User: A histidine sits in a strand at the binding site of this MaoC family dehydratase N-terminal domain-containing protein from Calidifontibacillus erzurumensis. What does the surface around it want from a 64-residue minibinder?

Target: MHYSSFIGKKTETVSIIIPRNIVREYAETVGLSLDIYTDVEKAREAGYPDLVLPATYPVLFWRYVKIPWLDLNLPLIHGKQSFSYNEPLVANQTYDCFIQLTDVSEKEKGNFLLQFLTHRLVITKNGDEAATATSVLILKNEKK

Starting binder: MSKKTVDLAGVPFPFIAESEENPLPYEEFIKKLAKLELVVDENGNVYPKKGAIPGWTFRGKRIK

The two are predicted to dock like this:
Amino acid sequence: MHYSSFIGKKTETVSIIIPRNIVREYAETVGLSLDIYTDVEKAREAGYPDLVLPATYPVLFWRYVKIPWLDLNLPLIHGKQSFSYNEPLVANQTYDCFIQLTDVSEKEKGNFLLQFLTHRLVITKNGDEAATATSVLILKNEKK
Amino acid sequence: MSKKTVDLAGVPFPFIAESEENPLPYEEFIKKLAKLELVVDENGNVYPKKGAIPGWTFRGKRIK
């Protein structure tokens, strides 16, 4: 696949709400320690309007977005992750989300061609960027 | 960004954080990521609080 022809392409935007109970259950299941994920009164005392999504949570927003240029069933390798926050993500708030392919590079390694696909997941609220999660994904293909 | 300090326990926003390069199968990455908590210290450095995974970590900084 010639992913470089899709650089700059954005998915359709989806509206996402994460219910409070989903944030709480997630935090409890994976063993996160901060009260702002599970106790609404503690979250509000800390200055948040509701339970706070854990800082790494935005990567899971990929599940809500259809990506026309990438088959997620491929044997993807995750290479690098970054997060940028302007404001916390909060339960029961409506966010808009899309994913953009921002870069493609290739490297040869032995009999393999490695394709590095940089995707930026962008989360907005009321037209303003709230957070981003940028993932470098790697596809490894045998050369022919 | 608001410079007025409301004492927001635990996580002063805004911030940026990046992982090191550490290639993993995607499903393994997701499992490890789910167990990490990112926190910001009093100096504005971002790091994992719990569940640091050998060979995989984040570094970052509070923005302003």
């Amino acid at each position: 696949m010639h992913y470089s022809s899709f650089i700059g392409k954005k998915t359709e935007t989806v509206s996402i709400i994460i219910p409070r109970n989903i944030v709480r259950e997630y935090a409890e299941t994976v063993g996160l320690s901060l009260d702002i994920y599970t106790d609404v009164e503690k979250a509000r005392e800390a200055g948040y309007p509701d339970l706070v999504l854990p800082a790494t949570y935005p990567v899971l927003f990929w599940r809500y977005v259809k990506i026309p240029w990438l088959d997620l069933n491929l044997p993807l390798i995750h290479g690098k992750q970054s997060f940028s926050y302007n404001e916390p993500l909060v339960a029961n708030q409506t966010y808009d989300c899309f994913i953009q392919l921002t870069d493609v590079s290739e490297k040869e390694k032995g009999n393999f061609l490695l394709q590095f696909l940089t995707h930026r997941l962008v989360i907005t609220k009321n037209g303003d960027e709230a957070a981003t999660a940028t993932s470098v994904l790697i596809l490894k293909n045998e050369k022919k | 960004m608001s410079k007025k300090t409301v004492d927001l326990a635990g996580v002063p926003f805004p911030f940026i954080a990046e992982s090191e390069e550490n290639p993993l199968p995607y499903e393994e990455f997701i499992k490890k990521l789910a167990k990490l908590e990112l926190v910001v210290d009093e100096n504005g450095n971002v790091y994992p609080k719990k569940g640091a995974i050998p060979g995989w970590t984040f570094r970052g900084k509070r923005i302003k």

Model: The structures and outcomes here are all predictions, with no measured affinities behind them. Each trial modifies the reference, meaning the best design so far, and every change is in the binder.

User: Is L38I predicted to strengthen or weaken binding?

Model: It is predicted to weaken it greatly. L38, in the binder's second strand, rests against target A55 and T56, and the variant has no reliable placement. Isoleucine branches closer to the backbone, which may fit poorly here.

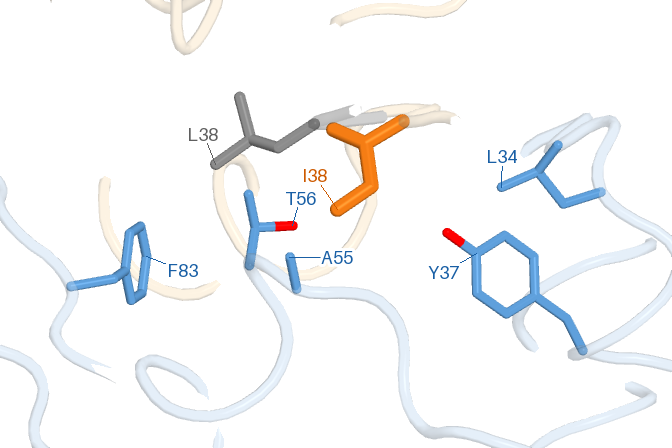
L38I near target A55 and T56, with the old side chain gray, the new orange and target residues blue. Here and below, any dashes link polar atoms that lie close in one sampled model; some don't hold up in repeat predictions, and the text doesn't count them.

User: Do L24H, L33Q and A34V sacrifice binding strength?

Model: Yes, much predicted strength is lost. Binder L24 makes a backbone hydrogen bond with that histidine, target H78. In the binder's helix, L33 nestles against target T56, V59 and F83, and A34 against target Y26. Docking becomes uncertain, perhaps because polar glutamine suits that greasy patch badly, though no change is isolated.

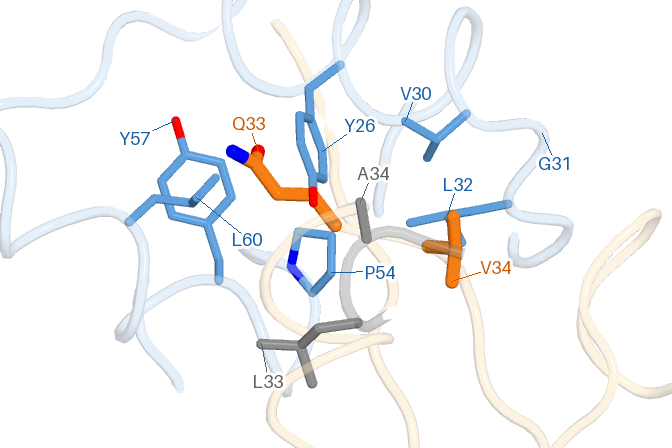
L33Q and A34V near target Y26, V30 and L60.

User: Is E21D likely to reinforce the interaction?

Model: No, it is predicted to undermine it. Binder loop residue E21 only grazes target G79 and K80, so its contacts don't explain why a shorter acid leaves the pose in doubt.

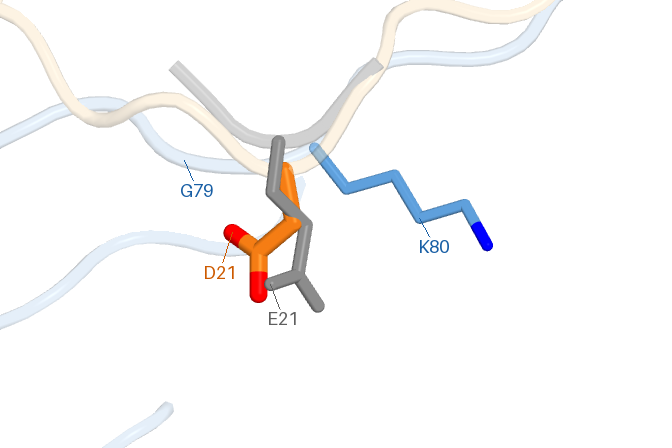
E21D beside target G79 and K80.

User: Is L8I with N22T and L24G worth pursuing?

Model: No, predicted binding is far worse, with no dependable pose. In the binder's loops, L8 brushes target Y48, while N22 and L24 form backbone bonds with target G79 and H78. Threonine or flexible glycine might disturb that pairing.

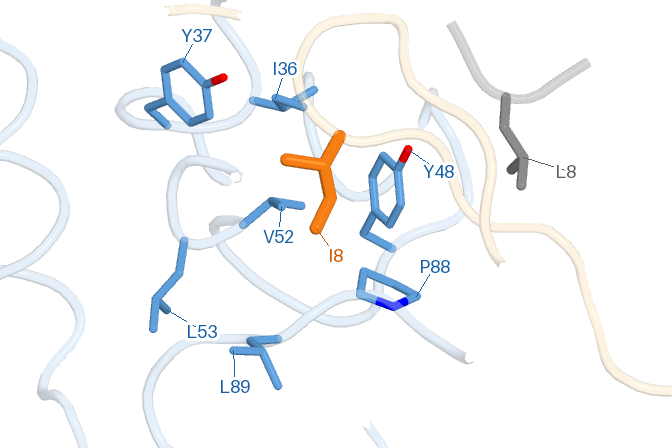
L8I near target I36, Y37 and Y48.

User: What happens with E21V, Y26G and L38Y?

Model: Modelled binding gets much weaker, and placement is unresolved. Glycine removes the helix ring that lies against target L76, H78 and L137. Tyrosine may crowd target A55 and T56, and valine removes a charge near target K80. Any could contribute.

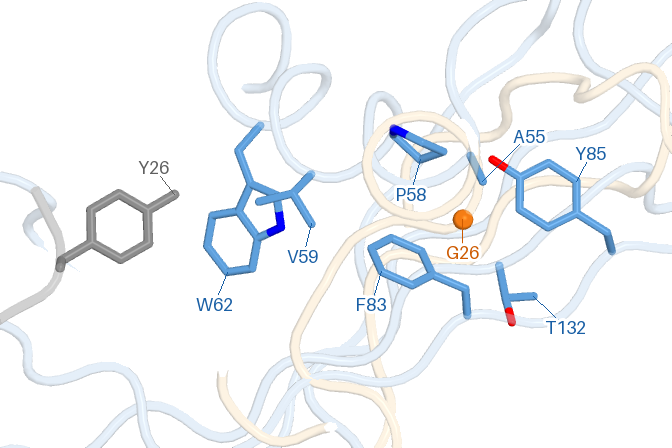
Y26G with target V59, W62 and F83.

User: Any benefit from L24I, E37Q and L38M?

Model: None; they are a predicted liability, without a clear pose. Binder E37, in the second strand, hydrogen-bonds to target S33 and the L34 backbone. Neutral glutamine may do that less well, but the replaced leucines, beside target H78 and A55, could also matter.

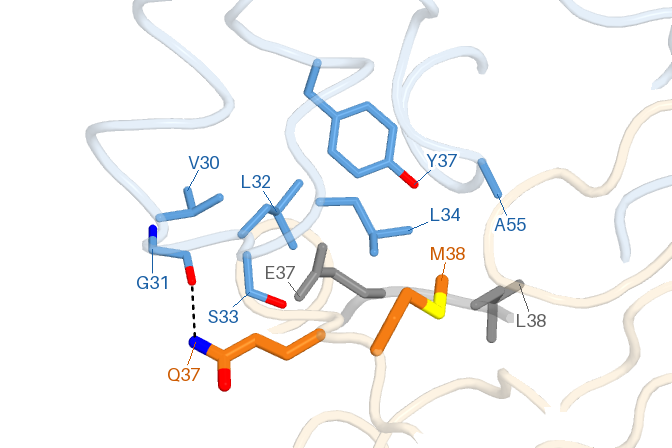
E37Q and L38M near target S33, L34 and A55.

User: Do A9P, V11P and A34E strengthen or weaken binding?

Model: They are predicted to weaken it sharply, leaving docking uncertain. Binder A9 and V11 only skim target Y48. Prolines might distort the binder's first strand and the preceding loop, or glutamate might sit badly against target Y26.

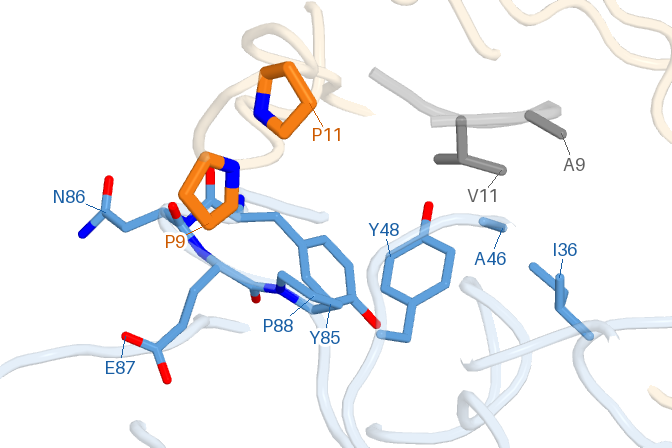
A9P and V11P near target Y48 and Y85.

User: Does F29V cost binding strength?

Model: Yes, the predicted cost is large. The binder's helix lays F29 against target H78 and Q81, and valine yields no trustworthy pose. It probably cannot replace the ring's reach and broad face.

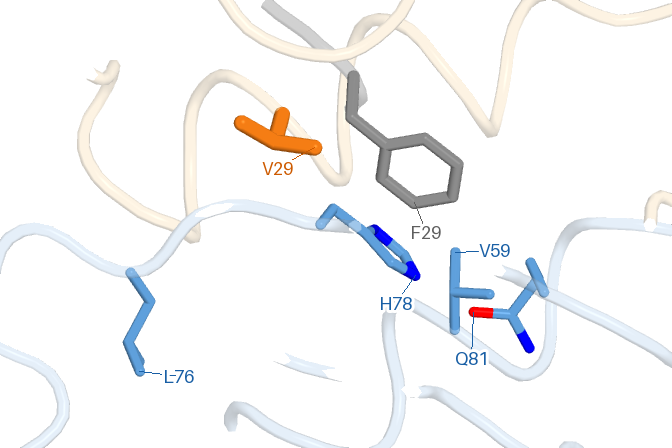
F29V beside target H78 and Q81.

User: Is A52T likely to reinforce the interaction?

Model: Yes, reinforcement is predicted, and this becomes the reference. Neither residue at this loop position steadily touches the target. Elsewhere, binder D7 gains a hydrogen bond to target Y37, and binder E37 settles against target L34, suggesting an indirect effect.

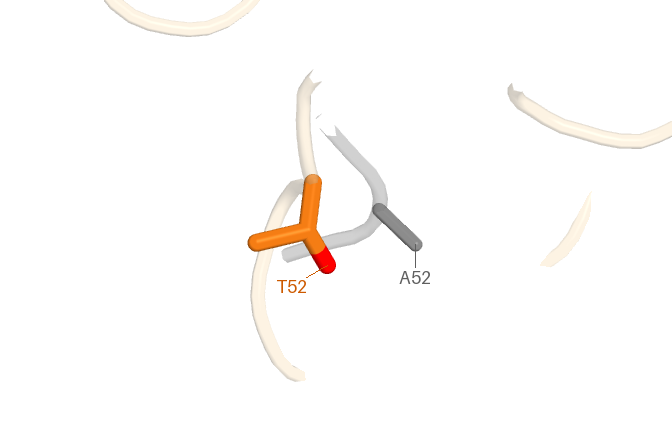
A52T, with no target residue close enough to draw.

User: Is P23D with F29L worth pursuing?

Model: No, it is expected to bind far worse, and its placement is unclear. Binder loop residue P23 lightly touches target I77, H78 and G79. Adding charge there may hurt, as may losing the F29 ring again.

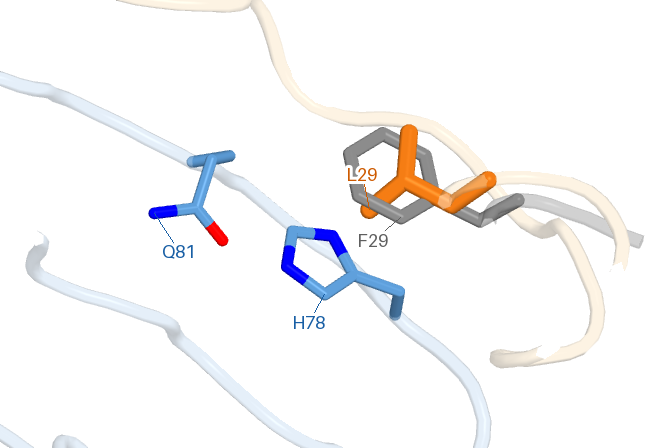
F29L beside target H78 and Q81.

User: What happens with A9K, F29M and L38M?

Model: Computed binding falls steeply, with no settled pose. Binder A9 and L38 make only glancing contacts in this reference, near target A55 and T56. That points tentatively to flexible methionine being a poor substitute for F29.

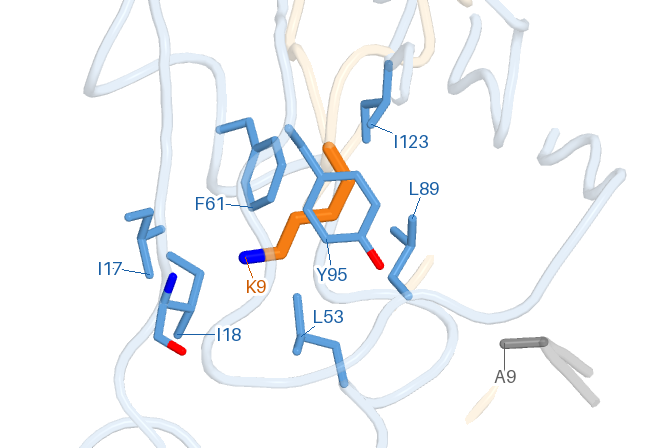
A9K with target L53, F61 and L89.

User: Any benefit from P23F and Y26R?

Model: Yes, a predicted benefit, and both carry forward. Where proline made little contact, binder F23 covers target I77, G79, F116 and I138. Binder R26 keeps tyrosine's backbone bond to target L76 and its contact with L76 and H78, but loses L137. The pose shifts: binder G10 and F13 gain backbone bonds to target Y85 and F83, while binder D7 loses its bond. Burying the new ring plausibly helps, though neither change is tested alone.

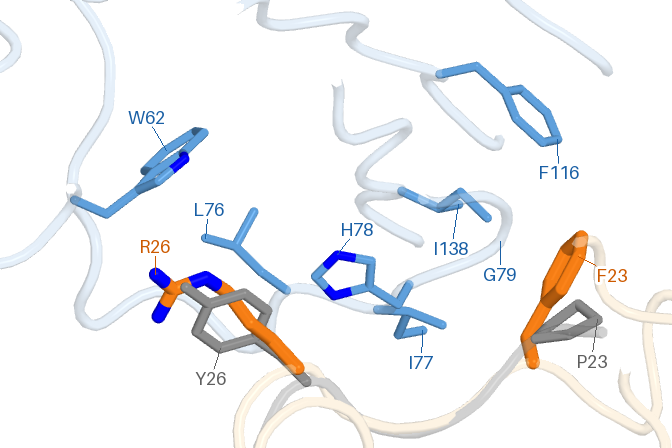
P23F and Y26R near target L76, I77, F116 and I138.

User: Do P12K, A34Q and L36I strengthen or weaken binding?

Model: They are predicted to weaken it. Binder Q34 adds target Y26 to alanine's contact with V30, but K12 finds no steady partner and I36 only brushes target L32 and T56. The binder shifts toward contacts with target I36 and Y48, losing its backbone bonds to Y85 and F83, which may explain the decline.

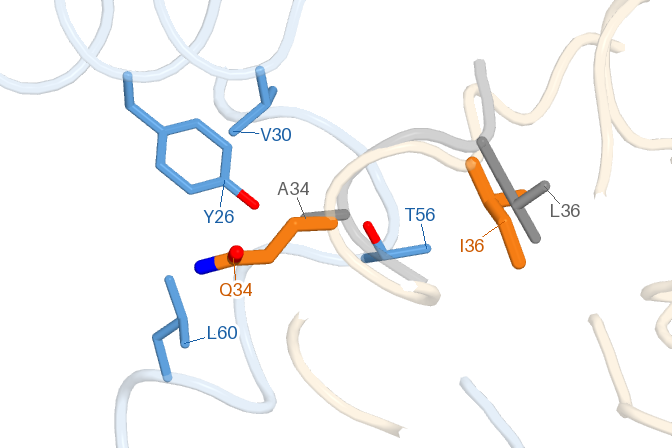
A34Q and L36I near target Y26, V30 and T56.

User: Do V6T and L38I sacrifice strength?

Model: Yes, predicted strength drops. Binder loop residue T6 loses valine's hold on target I36 and Y48, while I38 still meets target A55. The pose moves, and binder F15 replaces G10 in pairing with target Y85, possibly a poorer strand alignment.

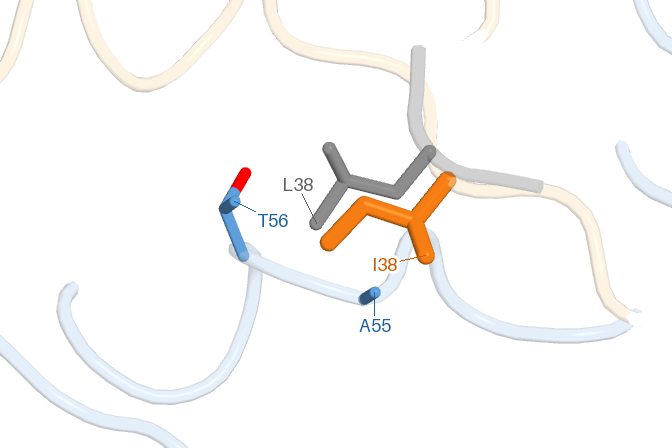
L38I beside target A55 and T56.

User: Are K4L, V6T and P14E likely to reinforce the interaction?

Model: Yes, the modelled interaction is stronger, and all three join the reference. The contacts don't explain it. Binder position 4 stays unengaged, position 6 loses target I36 and Y48, and position 14, in the first strand, loses its faint touch on target K80 through S82.

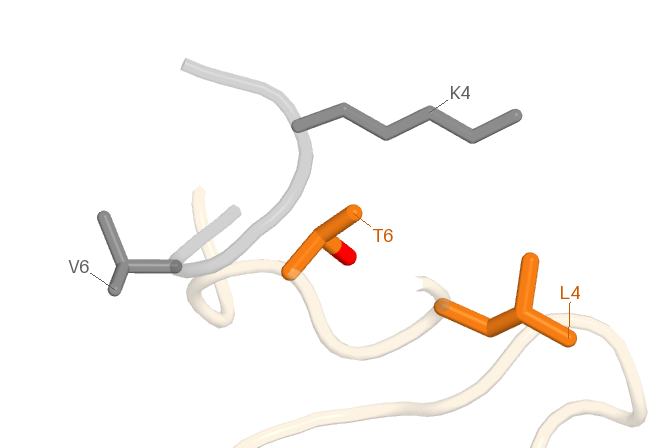
V6T and K4L, with no target residue close enough to draw.

User: Is E18Q with F29Q worth pursuing?

Model: No, expected binding is far worse. Binder loop position 18 has no lasting contact either way, but Q29 lets go of target H78 and Q81. The pose shifts and binder L33 loses target F83, suggesting that F29 helps seat the helix.

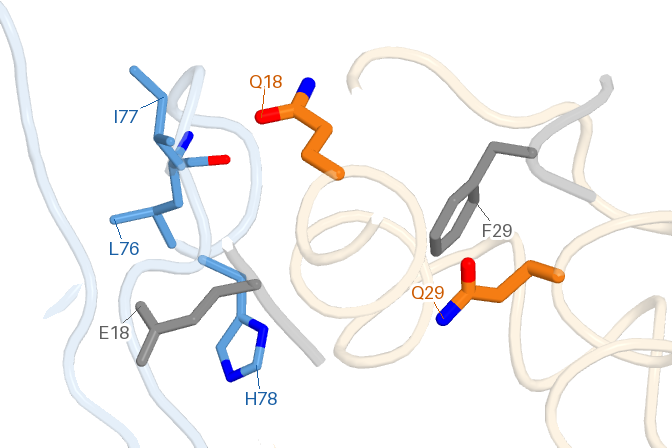
F29Q and E18Q with target L76, I77 and H78.

User: What happens with G10N, P12K and A34Q?

Model: Predicted binding improves, making this the reference. Binder positions 10 and 12 lack steady contacts beforehand; now N10 pairs its backbone with target Y85, and K12 lies against target S84. Binder Q34 reaches target Y26 as well as V30. Binder V11 and E14 also gain hydrogen bonds to target Y85 and S82. P12K and A34Q fare worse alongside L36I, so their value may depend on the surrounding sequence.

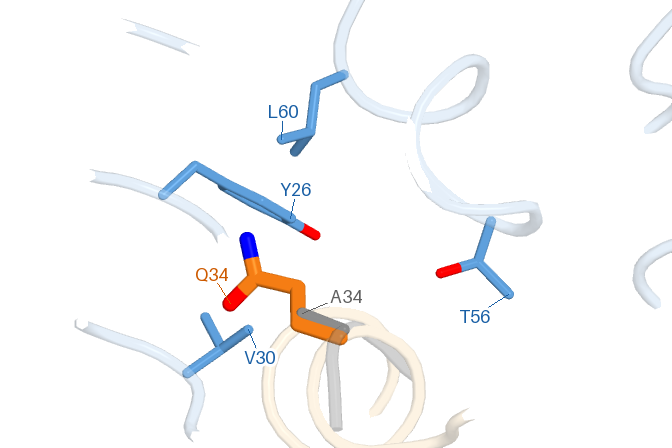
A34Q beside target Y26 and V30.

User: Any benefit from F15Y?

Model: No predicted benefit or harm, so the reference stays. This first-strand residue keeps its backbone bond to target Q81 but loses contact with F83. Other exchanges may balance out: binder F13 and L36 reach target T56, for example, while binder E14 loses its bond to target S82.

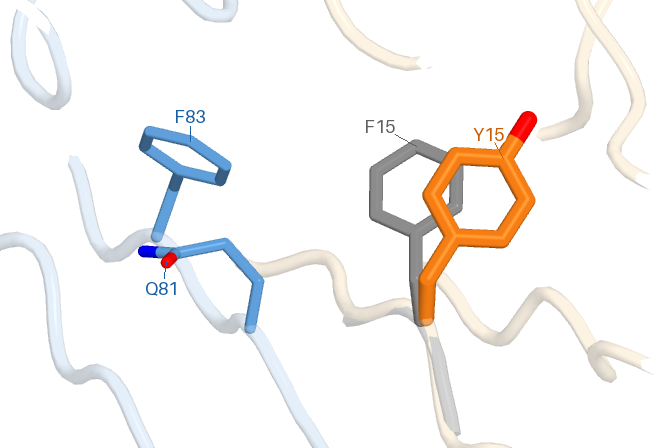
F15Y beside target Q81 and F83.

User: Does L38D strengthen or weaken binding?

Model: It is predicted to weaken it. Leucine sits against target A55, whereas aspartate merely skims L34, A55 and T56, and binder R26 loses target H78. A short, charged side chain probably suits this largely nonpolar spot poorly.

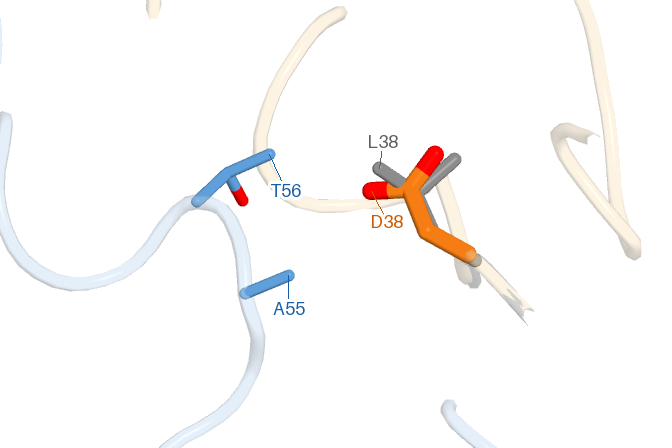
L38D beside target A55 and T56.

User: Which design is best overall?

Model: The one carrying K4L, V6T, G10N, P12K, P14E, P23F, Y26R, A34Q and A52T. It is predicted to bind far better than the start, with a confidently modelled interface.

Final binder: MSKLTTDLANVKFEFIAESEENFLPREEFIKKLQKLELVVDENGNVYPKKGTIPGWTFRGKRIK

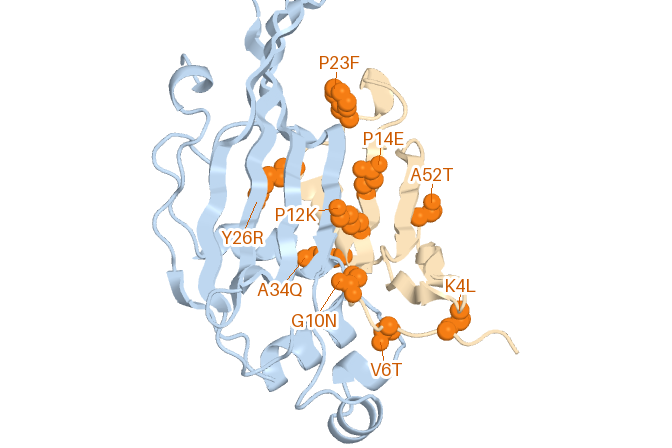
The final complex, with the target pale blue, the binder pale orange and side chains differing from the start as orange spheres.

User: So what does this target want?

Model: The predictions favor backbone pairing along target L76 to Y85, supplied by the binder's first strand, L24 and R26. Nonpolar binder side chains flank it: F23 on target I77, F116 and I138, F29 on target H78 and Q81, L33 on target V59 and F83, and L38 on target A55. Binder acids add polar links, with E37 hydrogen-bonding to target S33, E14 forming a salt bridge with target K80, and E20 doing so with target K107 and K109.

They favor keeping phenylalanine at binder position 29 and leucine at 38, since every variant replacing either fares worse, while position 15 accepts phenylalanine or tyrosine. They argue against shortening binder E21 to aspartate and, less certainly because those changes come in groups, against replacing L24, making L33 polar, neutralizing E37, or placing glycine at 26 or prolines at 9 and 11.